# Designing a minibinder for GrpE

The target is protein GrpE from Micrococcales: MTEELDAAKAEAAEHKDALARLQAEYVNYRNRITRDRAGDRDATVASVIERLLPVLDDLDLARKHGDLEDGPLALIAQKLEGAFGDLDVERVGEVGEVFDIAKHEAIAQLPNPEATEETVADVVQIGYRIGERLLRAAKVAVQVPSA

The starting binder is: MDIDEIYEKYSDFLDTLNPRFVRILRQLLRAGQAREARKYLRAFYKYYGRYFNKGQRRELRKLYRDLSRLIRSQ

Every structure and binding outcome described here is a computational prediction, not a measurement.

## p.Ile24Lys/p.Arg50Lys

Suppose someone makes p.Ile24Lys/p.Arg50Lys in the starting binder. Would that be an upgrade for binding?

No, it is a large predicted downgrade. Ile24, in the binder's second helix, rests against target Ala121 and Asp122, while Arg50, in the third, forms a salt bridge with target Asp58. The variant cannot be placed reliably on GrpE, so its contacts are unknown. Lysine adds charge at a hydrophobic position and offers fewer hydrogen-bond donors than arginine, so either substitution could be responsible. The starting design remains the current lead.

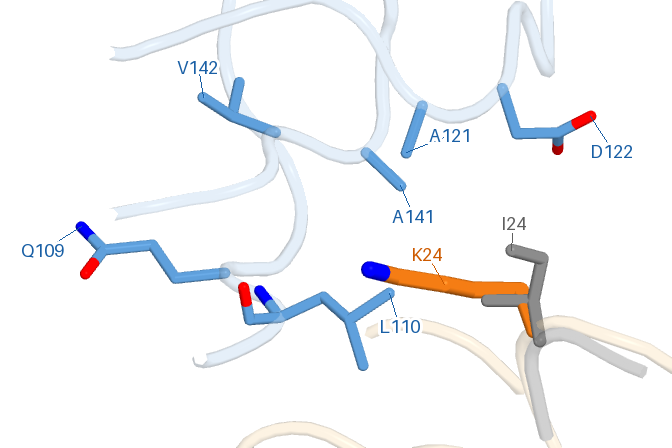
The p.Ile24Lys substitution, overlaid on the earlier pose near target Ala121 and Asp122, with the old side chain gray, the new one orange and target residues blue. The close-ups each come from a single predicted structure, whose polar contacts are dashed; the text follows the consensus of the predictions, so the two can differ.

## p.Tyr48Val/p.Tyr51Phe

Does p.Tyr48Val/p.Tyr51Phe lose or gain affinity relative to the current lead?

It gains predicted affinity. Both positions lie in the third helix. Val48 keeps the tyrosine's contact with target Leu61 but gives up hydrogen bonds to Lys64 and the Val124 backbone. Phe51 stays against target Leu61 and His65, and trades a hydrogen bond to the Ala62 backbone for packing with that residue. Nonpolar groups may suit the surface around Leu61, though neither substitution can be credited alone. This variant becomes the current lead.

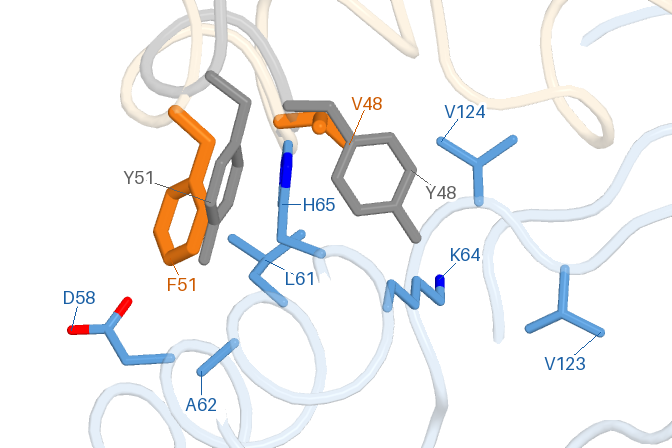
The p.Tyr48Val/p.Tyr51Phe pair with target Leu61, Ala62, Lys64, His65 and Val124.

## p.Glu36Ala

Is p.Glu36Ala affinity-enhancing, affinity-reducing or neutral?

It is strongly affinity-reducing in the prediction. Glu36, in the third helix, hydrogen-bonds to the backbone of Gln109 on a target strand. Alanine cannot make that bond and has no lasting contact with GrpE. New contacts from binder Arg20 to target Asp122 and from binder Lys39 to target Ile107 do not compensate.

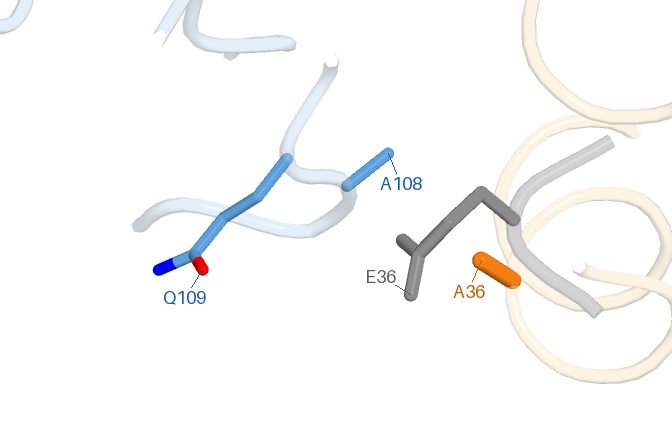
The p.Glu36Ala substitution beside target Ala108 and Gln109.

## p.Ala43Val

Would swapping in p.Ala43Val be an upgrade?

No, it is a predicted downgrade. Alanine and valine at this third-helix position both touch target Ile107, so the contacts do not explain the loss. Branched valine may crowd the spot, and it is less suited to a helix.

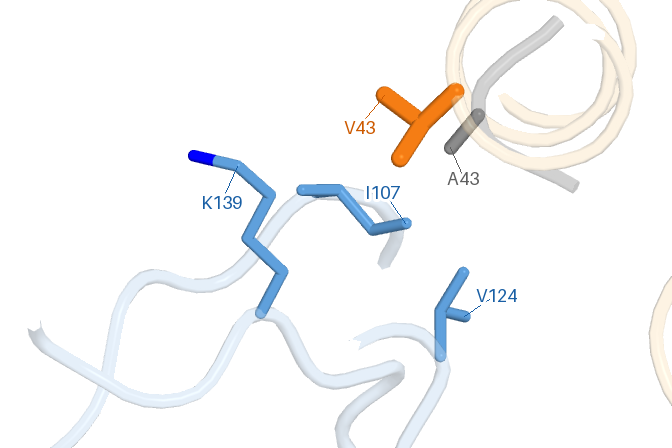
The p.Ala43Val substitution near target Ile107, Val124 and Lys139.

## p.Lys39Arg

Could you tell me whether p.Lys39Arg loses or gains affinity?

It loses a great deal of predicted affinity. Lys39, in the third helix, only grazes target Ile107, whereas arginine lies against it. Binder Arg20 also reaches target Asp122, but binder Gln27 leaves target Leu110. The bulkier group may shift the binder, though the contacts hardly account for so large a drop.

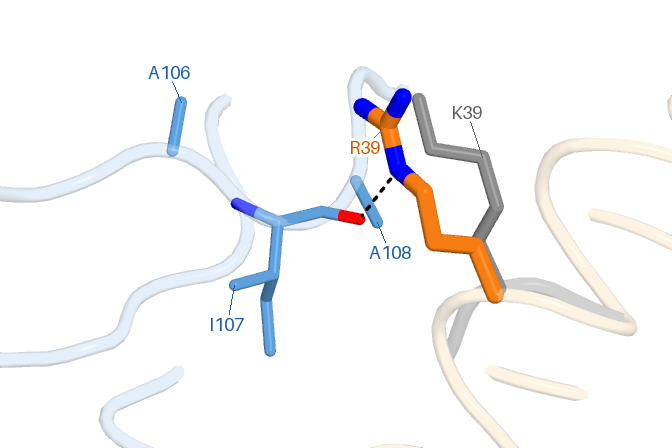
The p.Lys39Arg substitution beside target Ala106, Ile107 and Ala108.

## p.Glu36Ser

How would you classify p.Glu36Ser: enhancing, reducing or neutral?

It sharply reduces predicted affinity. Serine is polar but apparently too short to bond with the target's Gln109 backbone, and it merely brushes Ala108 and Gln109. Elsewhere the binder's contacts shift as Arg20 and Lys39 engage GrpE and Gln27 disengages.

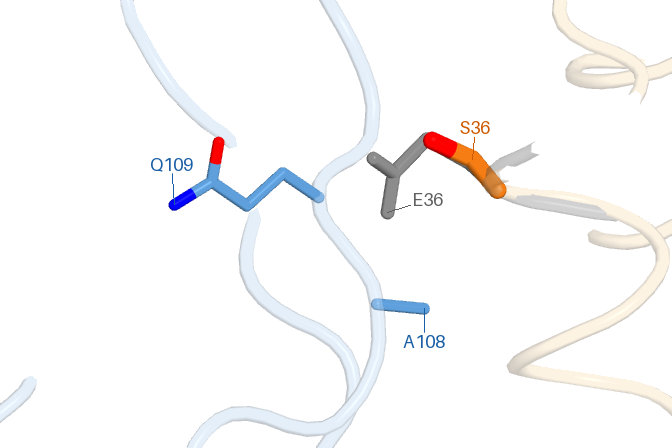
The p.Glu36Ser substitution beside target Ala108 and Gln109.

## p.Tyr47Phe

Suppose the binder carries p.Tyr47Phe. Is that an upgrade?

No, it is more of a wash for predicted binding. Either ring, projecting from the third helix, covers target Val124, Gln125 and Lys139, which suggests that the hydroxyl adds little. The current lead keeps tyrosine.

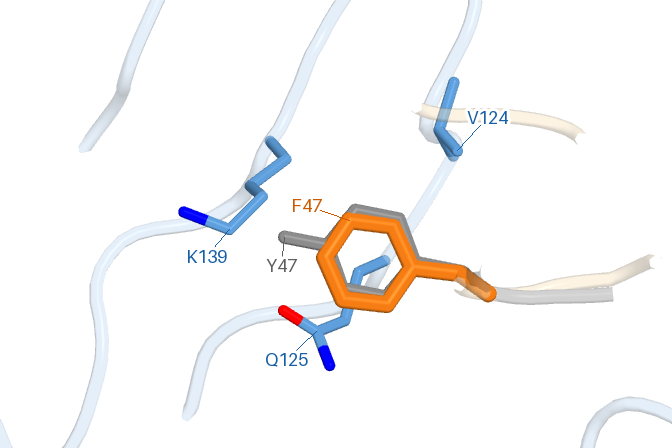
The p.Tyr47Phe substitution with target Val124, Gln125 and Lys139.

## p.Leu28Ile/p.Glu36Gln

Does p.Leu28Ile/p.Glu36Gln gain or lose affinity against the current lead?

It loses predicted affinity. Ile28, in the second helix, meets target Leu110 as leucine does, and Gln36 preserves the bond to the target's Gln109 backbone while also nestling against that residue. Binder Gln27, however, loses Leu110. Isoleucine's different branching may disturb this patch, but the pair does not isolate a cause.

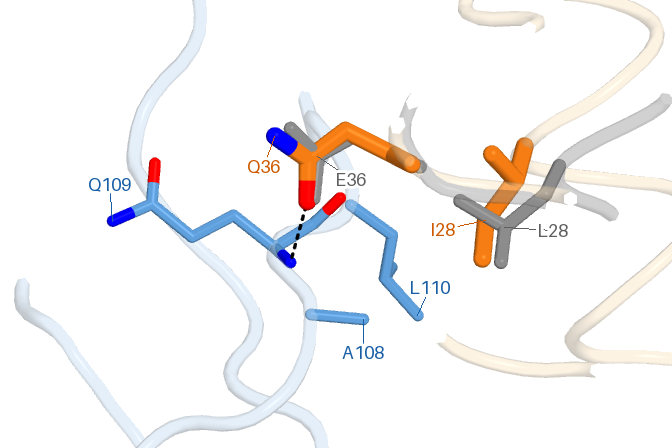
The p.Leu28Ile/p.Glu36Gln pair with target Ala108, Gln109 and Leu110.

## p.Tyr40Val

Is p.Tyr40Val enhancing, reducing or neutral toward GrpE?

It greatly reduces predicted affinity. From the third helix, Tyr40 spans target Ala108, Val124 and Ala141 and hydrogen-bonds to Asp122. Valine retains just a faint contact with Ala108, and binder Ala43 loses target Ile107 too. Removing both a broad ring and its polar tip probably leaves this surface poorly filled.

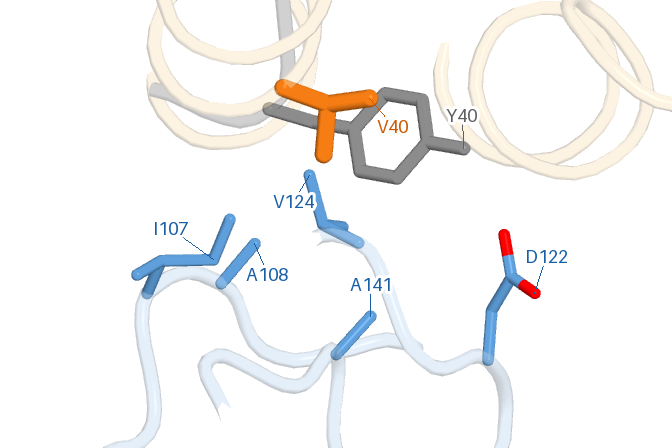
The p.Tyr40Val substitution among target Ala108, Asp122, Val124 and Ala141.

## p.Ala31Leu

If someone swaps in p.Ala31Leu, is binding upgraded?

Yes, it is a predicted upgrade. Ala31, in the second helix, has no consistent target contact, while leucine just reaches target Leu110 and Pro111. It may extend the hydrophobic edge of the interface, although so light a touch is a thin explanation, and binder Phe51 loses target His65. This variant becomes the current lead.

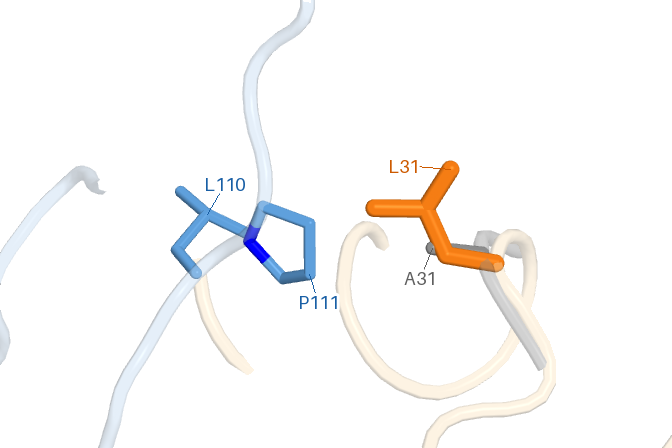
The p.Ala31Leu substitution near target Leu110 and Pro111.

## p.Lys54Arg

Can you tell me whether p.Lys54Arg loses or gains affinity?

Neither is predicted. This fourth-helix position stays clear of GrpE with either side chain, and the charge is conserved. Binder Phe51 regains target His65 without evident benefit, and the current lead is unchanged.

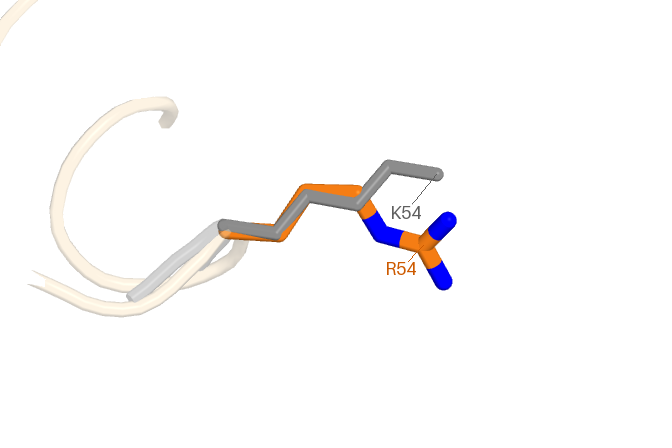
The p.Lys54Arg substitution, with no target residue close enough to be drawn.

## p.Glu36Gln

Which class does p.Glu36Gln fall into: enhancing, reducing or neutral?

It is predicted to be neutral, and glutamate stays. Glutamine has the same reach, touches target Gln109 and bonds to its backbone, so the negative charge seems dispensable. This points to p.Leu28Ile as the likelier liability in the earlier pair, though that pair was built on a different lead.

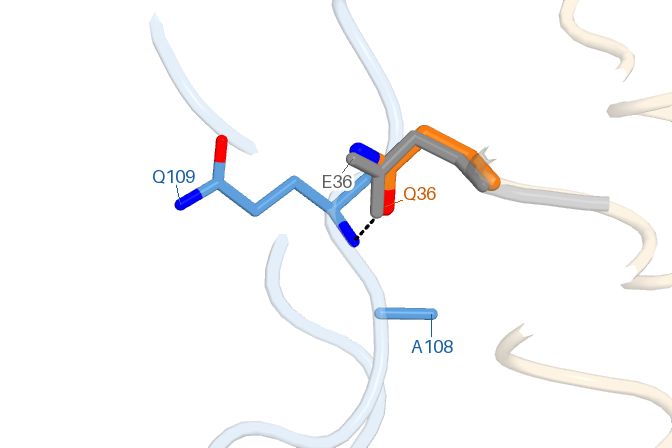
The p.Glu36Gln substitution beside target Ala108 and Gln109.

## p.Tyr47Ile

Would p.Tyr47Ile be an upgrade for binding?

No, the prediction is a downgrade. Isoleucine keeps target Val124 and Gln125 but loses Lys139, which both aromatic residues reach. A new hydrogen bond from binder Arg20 to the target's Lys64 backbone does not make up the difference. The breadth of a ring seems to matter here.

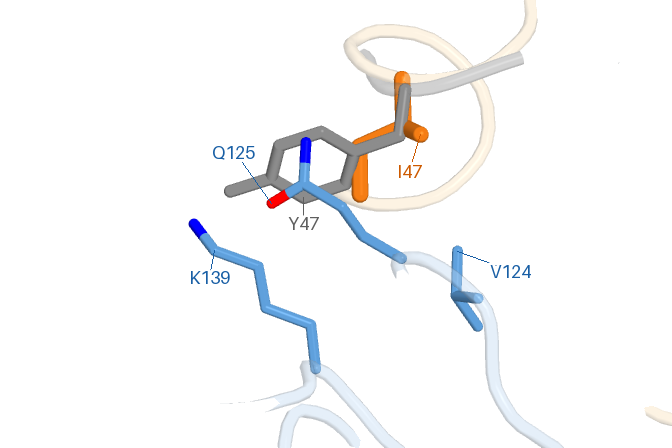
The p.Tyr47Ile substitution with target Val124, Gln125 and Lys139.

## p.Arg20Gly/p.Leu31Phe

Does p.Arg20Gly/p.Leu31Phe lose or gain affinity?

It loses heavily in predicted affinity. In the current lead, second-helix Arg20 forms a salt bridge with target Asp122 and a hydrogen bond to the Val123 backbone, despite lying near the like-charged Lys64. Glycine makes no such contacts and may loosen the helix. Phe31 also gives up leucine's light touch on target Leu110 and Pro111, while binder Phe51 recovers target His65. Either substitution, or both, could cause the drop.

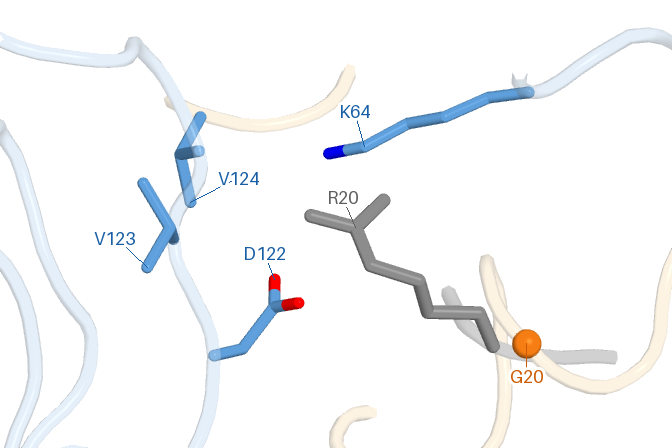
The p.Arg20Gly substitution near target Lys64, Asp122 and Val123.

## p.Leu28Phe/p.Tyr47Ile

Is p.Leu28Phe/p.Tyr47Ile affinity-enhancing, affinity-reducing or neutral?

It is predicted to be affinity-reducing. Phe28 keeps target Leu110 and adds Gln109, but Ile47 again misses target Lys139, and binder Arg23 loses a hydrogen bond to the target's Ala121 backbone. Since p.Tyr47Ile is unfavorable alone, the most to be said of Phe28 is that it does not rescue it.

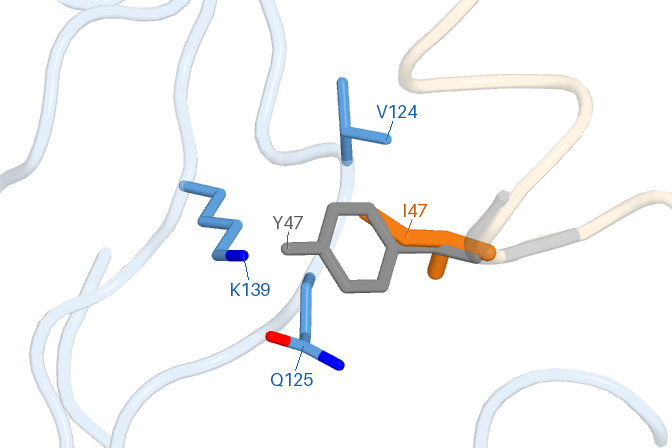
The p.Tyr47Ile substitution of this pair with target Val124, Gln125 and Lys139.

## p.Glu36Leu

Suppose someone introduces p.Glu36Leu. Would that be an upgrade?

No, it is a steep predicted downgrade, and no dependable bound arrangement emerges. Leucine has bulk but no polar group to replace glutamate's bond with the target's Gln109 backbone, which plausibly explains the result.

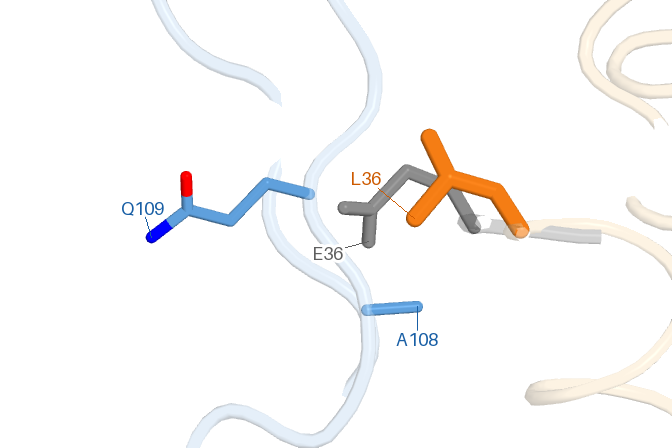
The p.Glu36Leu substitution with target Ala108 and Gln109.

## p.Val48Gln

Could you say whether p.Val48Gln loses or gains affinity?

It gains predicted affinity. Glutamine keeps valine's contact with target Leu61 and adds a hydrogen bond to the Val124 backbone, while binder Phe51 returns to target His65. The original tyrosine also made that bond, so glutamine's appeal may lie in supplying it with a slimmer, more flexible side chain. This variant becomes the current lead.

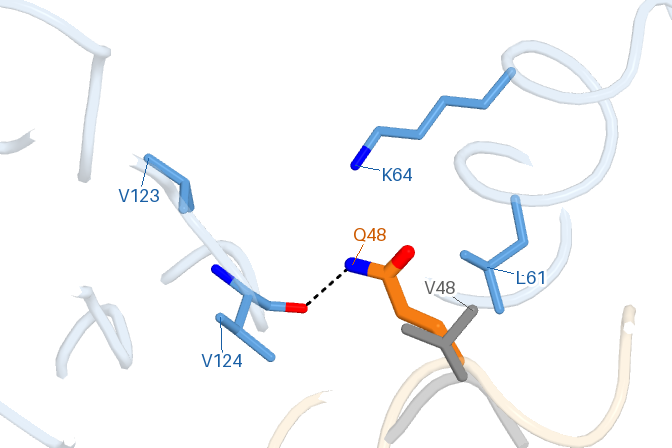
The p.Val48Gln substitution with target Leu61, Lys64, Val123 and Val124.

## p.Glu36Ser

On this new lead, is p.Glu36Ser enhancing, reducing or neutral?

It strongly reduces predicted affinity here too. Serine only skims target Gln109 and Pro111, and the backbone hydrogen bond disappears. The gains at other positions do not seem to make that bond expendable.

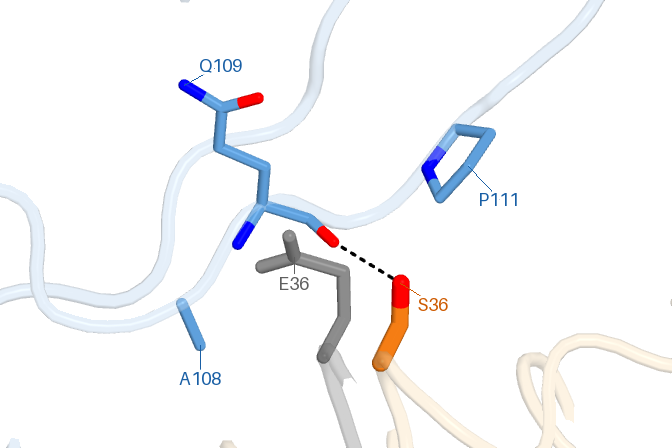
The p.Glu36Ser substitution near target Ala108, Gln109 and Pro111.

## The resulting design

The best design carries p.Ala31Leu/p.Tyr48Gln/p.Tyr51Phe relative to the start. It is predicted to bind far better than the starting design, with a confidently modelled interface.

Its sequence is: MDIDEIYEKYSDFLDTLNPRFVRILRQLLRLGQAREARKYLRAFYKYQGRFFNKGQRRELRKLYRDLSRLIRSQ

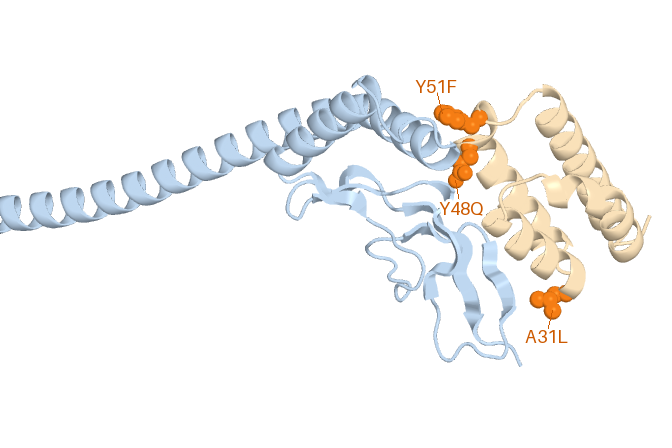
The whole complex, with the target pale blue, the binder pale orange and side chains that differ from the start as orange spheres.

## What GrpE wants from a binder

The predictions favor a third helix that combines aromatic packing with well-placed hydrogen bonds. Binder position 36 needs a long polar side chain, glutamate or glutamine, to reach the target's Gln109 backbone. Tyr40 covers target Val124 and Ala141 while bonding to Asp122, and position 47 prefers tyrosine or phenylalanine across target Val124, Gln125 and Lys139. Gln48 links target Leu61 with the Val124 backbone. Beside it, Phe51 covers target Leu61, Ala62 and His65, and Arg50 pairs with target Asp58, though neither was changed alone.

On the second helix, the predictions favor leucine at 31, near target Leu110 and Pro111. Arg20, Ile24 and Leu28 also line the interface and seem worth keeping, although they were altered only in pairs.

The predictions argue against short or nonpolar residues at 36, and against trading the rings at 40 and 47 for branched aliphatic side chains. They also disfavor added bulk beside target Ile107, where Lys39 and Ala43 fare better than arginine and valine.